# Substitutions in a nanobody against an archaeal ArsR regulator

The target is an archaeal ArsR family transcriptional regulator: MIKIVDESYAWDVLHHLSDPYSVRILRATLHRPLDAITLSNTLGIPIAVCYRRLRELERLGLIEAVGRKLTQKGKWITLYKARIKNATVVMKEGKLYLRISFRWGQEEELEVE

The starting binder is a nanobody: EVQLVESGGGLVQPGGSLRLSCTASGMISSDITMGWYRQAPGNQRELAATITPYGFTIYADSVKGRFTISRDKNTVYLQMNSLKPEDTAVYYCHLKDFGDEDKVDDYWGQGTQVTVSS

Co-folded model of the target and the binder:
Amino acid sequence: MIKIVDESYAWDVLHHLSDPYSVRILRATLHRPLDAITLSNTLGIPIAVCYRRLRELERLGLIEAVGRKLTQKGKWITLYKARIKNATVVMKEGKLYLRISFRWGQEEELEVE
Amino acid sequence: EVQLVESGGGLVQPGGSLRLSCTASGMISSDITMGWYRQAPGNQRELAATITPYGFTIYADSVKGRFTISRDKNTVYLQMNSLKPEDTAVYYCHLKDFGDEDKVDDYWGQGTQVTVSS
Repeated sequence: MIKIVDESYAWDVLHHLSDPYSVRILRATLHRPLDAITLSNTLGIPIAVCYRRLRELERLGLIEAVGRKLTQKGKWITLYKARIKNATVVMKEGKLYLRISFRWGQEEELEVE
Repeated sequence: EVQLVESGGGLVQPGGSLRLSCTASGMISSDITMGWYRQAPGNQRELAATITPYGFTIYADSVKGRFTISRDKNTVYLQMNSLKPEDTAVYYCHLKDFGDEDKVDDYWGQGTQVTVSS
């Protein structure tokens, strides 16, 4: 079923798919959940940037907060796992389409514009 | 200040159904995630189901096909069918407000016990 989607959503998704930090975060969390500090240390991304990217990716539904754990210091930390599996940008007859595949076989086709 | 009011938990036999509801009140933006996390004793709090700001529904693998999340404005519902003993947990309503770009505001309900026992 083709969804009629907000045009700004499709552009925001494309923006983050072209952002190297966002792509690294998505790749690193595809198969296992990771917290922001581990991502920052592992990927060499400044922690403040890492939190900002995670916030935006979560807002867009490209990554999900799958759990929370209590650290030894008594702080709760959030574990993130990529929800998006594949994305394809296709140009057909001058129109731009974004096709997104999610975990559990969900697939959305978004017309950009 | 945001307040979350939950209802719907209880004791049910395996195979039964329950419906949880949660209503948010207070100063919240239009850019929110609402959903349910659950926690069994000795375990981490895990996502059960959530609705993102753009209307995507997200389910944990363990509940997919049995649980259905829906939202009407500031009220979120979790329909839980075909309940199993493994679903026994405290279920927490969760709201995450993305309206402030520089900080994330997480809000939690008090938790409601769901017990599945024969």

All structures and binding effects here are computed, not measured. Numbering is sequential along each chain, not an antibody scheme.

The nanobody's CDR3 lies against the target helix carrying Arg55, Glu58 and Arg59. Its CDR2 meets target Tyr9, Arg59, Leu60, Arg83 and Trp104, while its framework hydrogen-bonds to the target backbone between Ala65 and Arg68. This design is the first lead, and each mutant is built from and compared with the current lead.

## Mutant 1: F98N

Binder Phe98, in CDR3, rests against target Arg55, Glu58 and Arg59, and its backbone hydrogen-bonds to Arg55. Should F98N bind worse than the current lead?

Prediction: Yes, worse. No reliable pose emerges. Small, polar asparagine probably cannot cover those long side chains as a ring does.

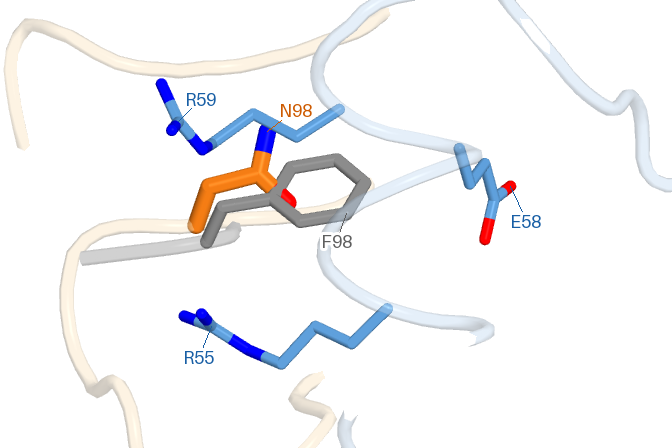
F98N overlaid on the earlier pose beside target Arg55, Glu58 and Arg59, with the old side chain gray, the new orange and the target blue. Each close-up shows one of several predicted models, with close polar atoms joined by dashes; the text counts only contacts that most of the models share.

## Mutant 2: P53D and F98V

Binder Pro53, in CDR2, touches target Arg59, as Phe98 does. Do P53D and F98V help, hurt or do neither?

Prediction: They hurt, leaving placement uncertain. Losing proline's rigidity or phenylalanine's breadth could each be responsible.

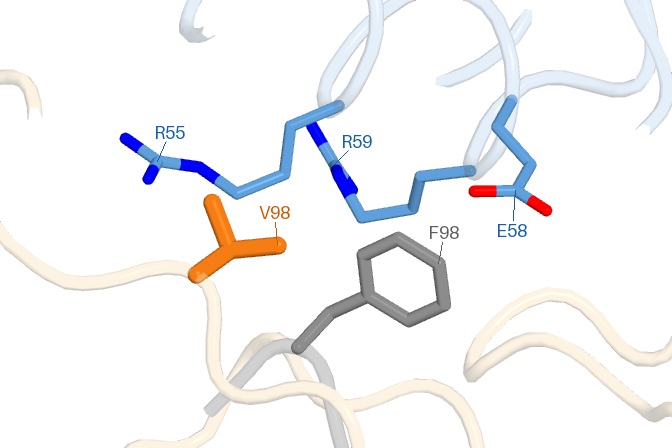
F98V beside target Arg55, Glu58 and Arg59.

## Mutant 3: Y59D

Binder Tyr59, in CDR2, only grazes target Trp104. Is Y59D expected to improve or worsen binding?

Prediction: It worsens binding, and the pose becomes doubtful. So faint a contact does not explain the loss.

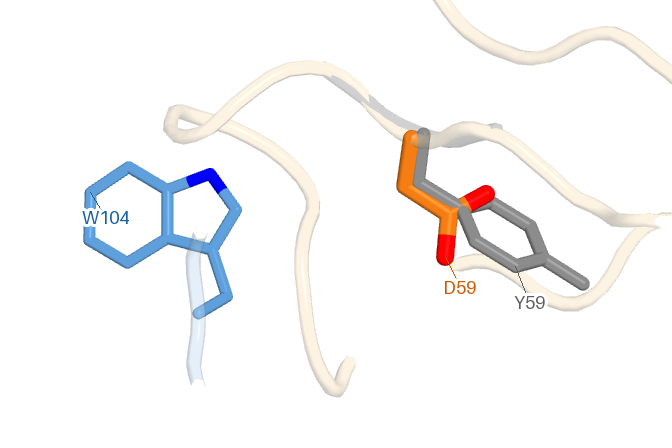
Y59D near target Trp104.

## Mutant 4: D31N and G99H

Binder Asp31, in CDR1, lies against target Arg59, and CDR3's Gly99 brushes Arg55. How do D31N and G99H affect the modelled bound state?

Prediction: It is destabilised, with no dependable pose. Removing negative charge or adding bulk near these arginines might be the cause.

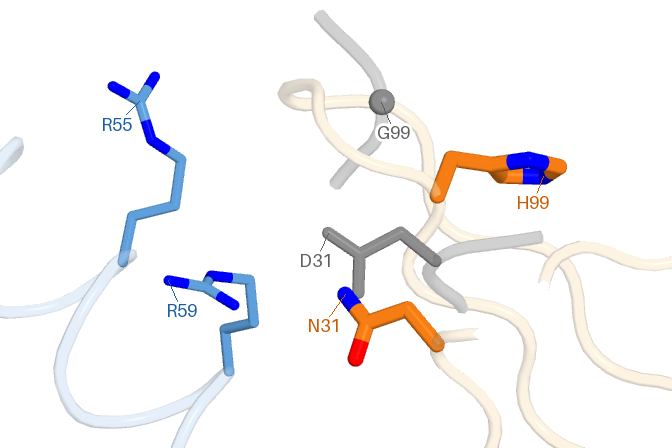
D31N and G99H with target Arg55 and Arg59.

## Mutant 5: F98E

F98E puts an acid where the binder's ring covers target Arg55, Glu58 and Arg59. Keep, cut or indifferent?

Prediction: Cut; computed binding worsens and the pose is unresolved. Any attraction to the arginines apparently cannot replace the ring, and Glu58 may repel the acid.

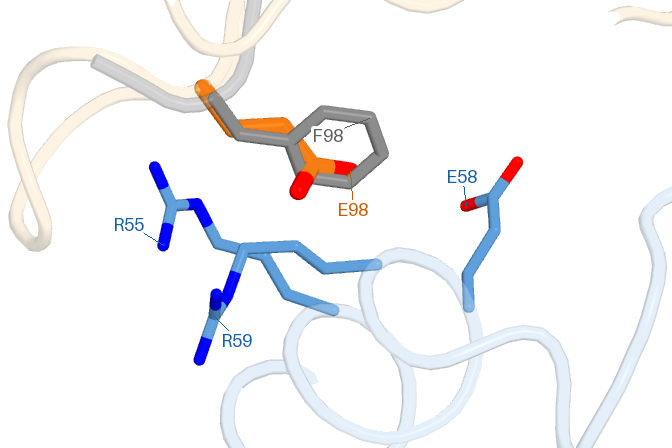
F98E overlaid on the earlier pose beside target Arg55, Glu58 and Arg59.

## Mutant 6: Y59L and F98L

Y59L and F98L replace the binder's rings near target Trp104 and the Arg55 helix. Is the mutant predicted to be stickier?

Prediction: No, less sticky, and it cannot be placed reliably. Leucine stays hydrophobic but lacks a flat face, which may matter at either site.

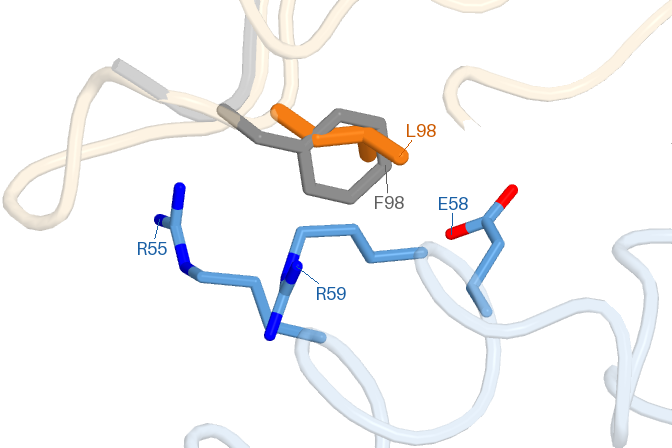
F98L beside target Arg55, Glu58 and Arg59.

## Mutant 7: F98A

F98A trims the binder side chain touching target Arg55, Glu58 and Arg59 to a methyl group. Should it bind worse than the current lead?

Prediction: Yes, worse, without a settled pose. Alanine can still make backbone hydrogen bonds, so the ring itself seems important.

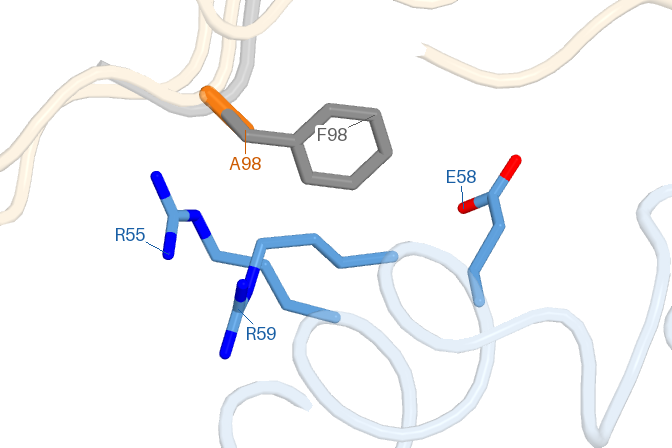
F98A overlaid on the earlier pose beside target Arg55, Glu58 and Arg59.

## Mutant 8: I58T

Binder Ile58, in CDR2, nestles against target Glu64, Arg83 and Trp104. Does I58T help, hurt or do neither?

Prediction: It hurts, and docking is uncertain. Smaller, more polar threonine probably buries less of this surface.

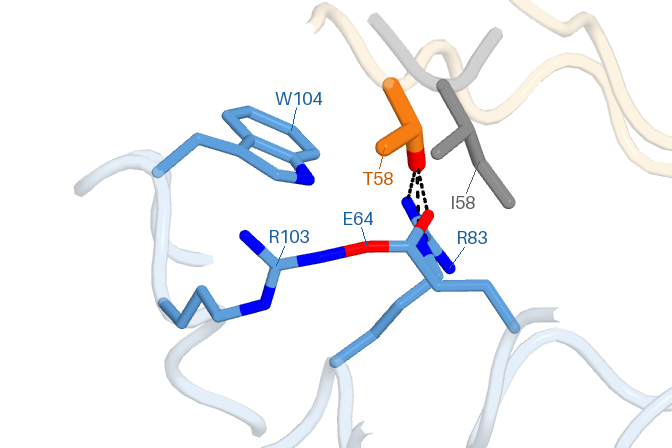
I58T among target Glu64, Arg83, Arg103 and Trp104.

## Mutant 9: G99D

Binder Gly99 sits at the edge of target Arg55. Is G99D expected to improve or worsen binding?

Prediction: It improves binding and becomes the current lead. Asp99 still only brushes Arg55, and binder Ile58 loses its packing with Trp104. The contacts do not explain the gain, though charge attraction or a stiffer loop might.

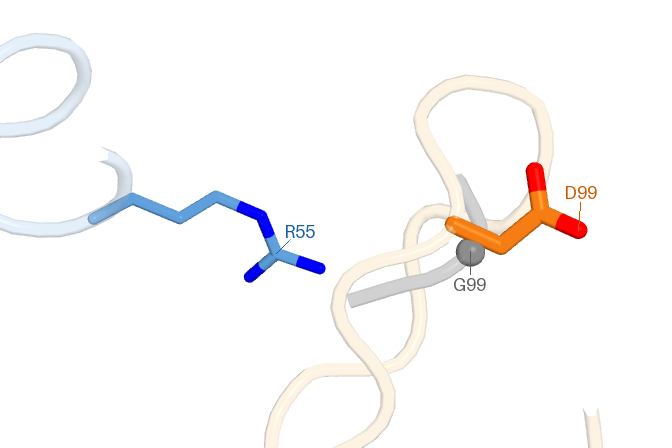
G99D near target Arg55.

## Mutant 10: D99E and D102G

Binder Asp99 and Asp102, both in CDR3, skim target Arg55. How do D99E and D102G affect the modelled bound state?

Prediction: It is greatly destabilised, with no trustworthy pose. Lengthening one acid and removing another may disturb the loop's shape or its attraction to Arg55.

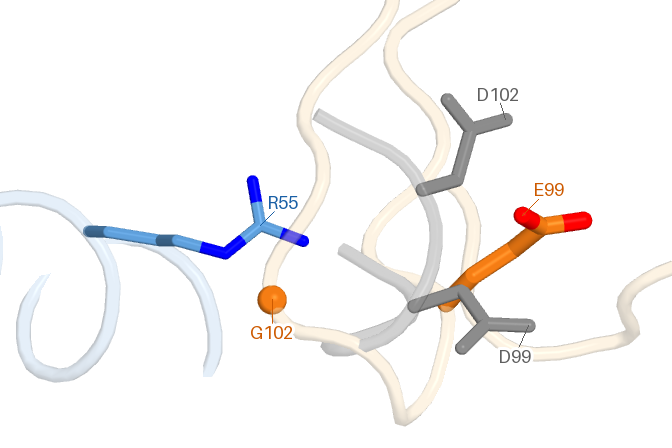
D99E and D102G near target Arg55.

## Mutant 11: D31T and F56L

Binder Asp31 touches target Arg59, while CDR2's Phe56 now lies against Tyr9, Arg83, Phe102 and Glu108. For D31T with F56L: keep, cut or indifferent?

Prediction: Cut; computed binding is far worse and placement unclear. An acid and a ring go together, so neither loss can be singled out.

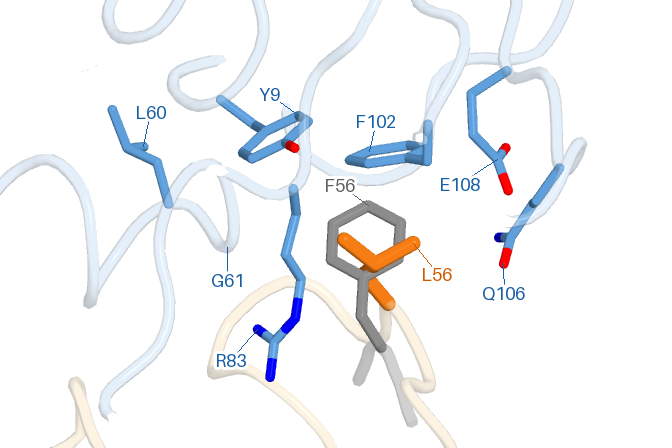
F56L among target residues including Tyr9, Arg83, Phe102 and Glu108.

## Mutant 12: Y54A

Binder Tyr54, in CDR2, presses against target Tyr9, Arg59 and Leu60 and hydrogen-bonds to Arg59. Is Y54A predicted to be stickier?

Prediction: No, far less sticky, with no convincing pose. Losing both ring and hydroxyl likely removes an anchor.

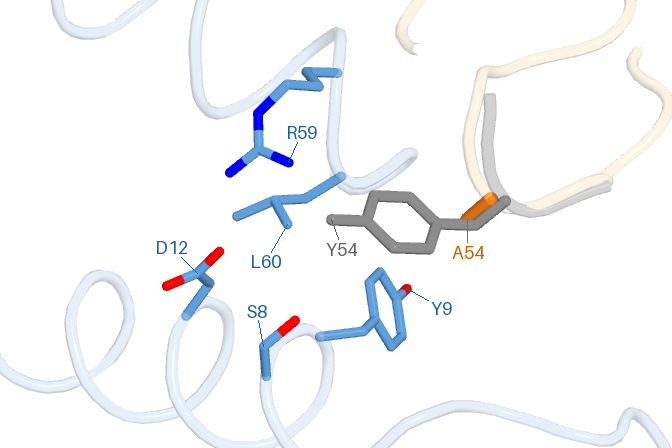
Y54A beside target Ser8, Tyr9, Asp12, Arg59 and Leu60.

## Mutant 13: F56L and Y59E

Binder Phe56 contacts target Tyr9, Arg83, Phe102 and Glu108, while Tyr59 now has no steady partner. Should F56L with Y59E bind worse than the current lead?

Prediction: No, better, and both substitutions join the lead. Leu56 touches those residues only lightly, along with Lys3, Leu60 and Gly61. Glu59 makes no steady contact, so the gain is unexplained. Leucine's acceptance here casts suspicion on D31T in mutant 11.

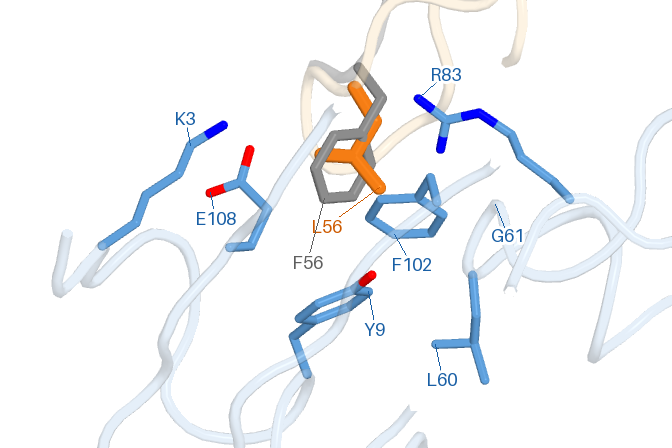
F56L among target residues including Lys3, Tyr9, Arg83 and Phe102.

## Mutant 14: F98L

Binder Phe98 still covers target Arg55, Glu58 and Arg59. Does F98L alone help, hurt or do neither?

Prediction: It hurts badly, leaving the pose undetermined. Hydrophobicity seems insufficient, as the arginines probably favor an aromatic face.

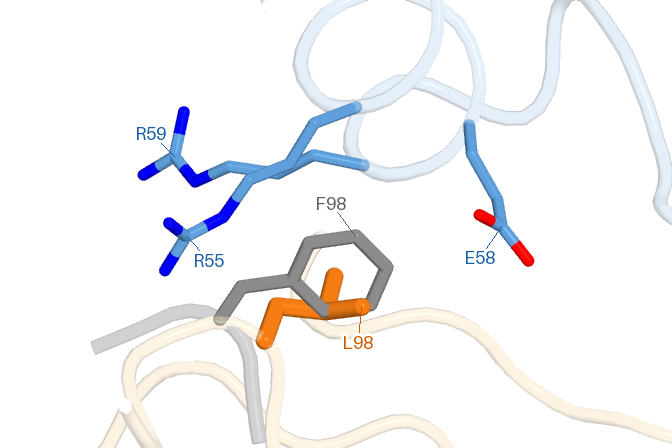
F98L against target Arg55, Glu58 and Arg59.

## Mutant 15: L56Y and D106P

Binder Leu56 lightly touches the patch around target Tyr9, and CDR3's Asp106 forms a salt bridge with Arg68. Are L56Y and D106P expected to improve or worsen binding?

Prediction: They worsen it greatly. The pose shifts, with Tyr56 against target Tyr9 and Leu110 and Pro106 lacking a steady partner. Framework contacts with target Ala65, Arg68 and Lys69 disappear. Tyrosine's bulk, the lost charge or proline's backbone constraint could be responsible.

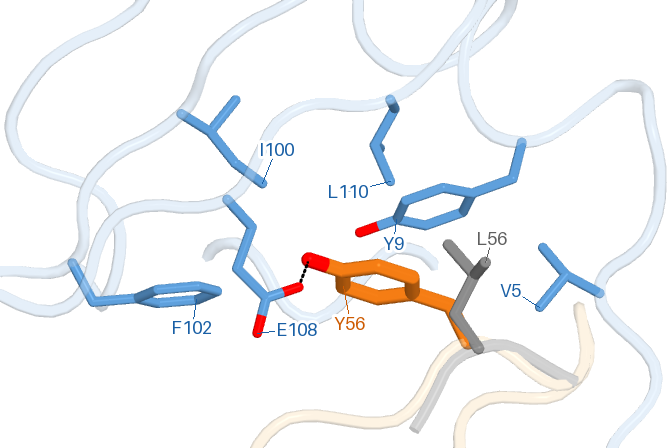
L56Y near target Tyr9, Phe102 and Leu110, with the old binder overlaid on the new pose.

## Mutant 16: T52I

Binder Thr52, in CDR2, grazes target Glu58, Arg59 and Gly61. How does T52I affect the modelled bound state?

Prediction: It is stabilised, giving a new lead. The pose shifts and Ile52 settles against target Tyr9 and Leu60, plausibly a good hydrophobic match. Binder Tyr54 gains a backbone hydrogen bond with Asp6 and contact with Asp12, while Leu56 reaches Val5. The same framework contacts vanish as in mutant 15, so they appear dispensable.

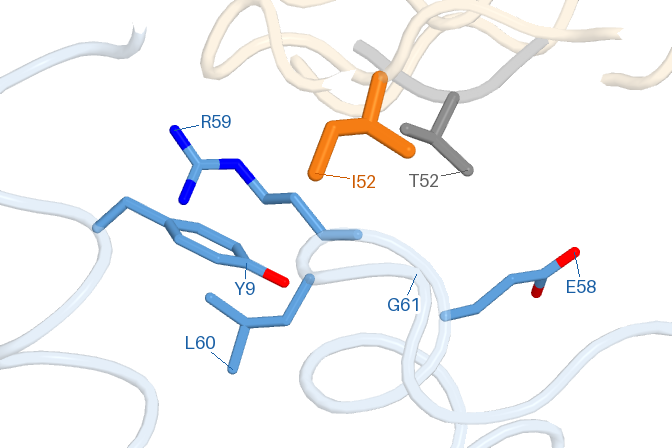
T52I among target Tyr9, Glu58, Arg59, Leu60 and Gly61.

## The final design

The best design carries T52I, F56L, Y59E and G99D: EVQLVESGGGLVQPGGSLRLSCTASGMISSDITMGWYRQAPGNQRELAATIIPYGLTIEADSVKGRFTISRDKNTVYLQMNSLKPEDTAVYYCHLKDFDDEDKVDDYWGQGTQVTVSS

It is predicted to bind far better than the start, with moderate confidence in its interface.

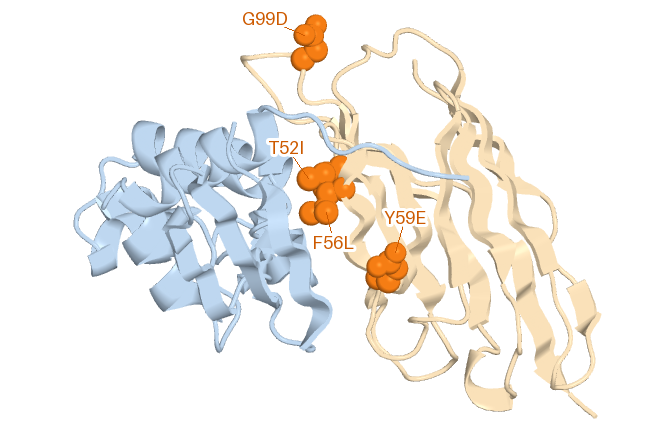
The final complex, with the target pale blue, the binder pale orange and the changed side chains as orange spheres.

## What this target wants

The predictions favor two aromatic anchors on the binder: Phe98 across target Arg55, Glu58 and Arg59, and Tyr54 against Tyr9 and Leu60, hydrogen-bonding to Asp12 and Arg59. They also favor hydrophobic CDR2 side chains, with Ile52 on target Tyr9 and Leu60, and Ile58 on Arg83, Phe102 and Trp104. Leu56 and Glu59 are supported only as a pair.

Charge pairing appears to complete the interface. Binder Asp31 forms a salt bridge with target Arg59, as does Lys96 with Glu58, though neither was tested alone. Aspartate is favored over glycine at binder position 99.

The predictions argue against non-aromatic residues at binder position 98, alanine at 54, threonine at 58 and aspartate at 59.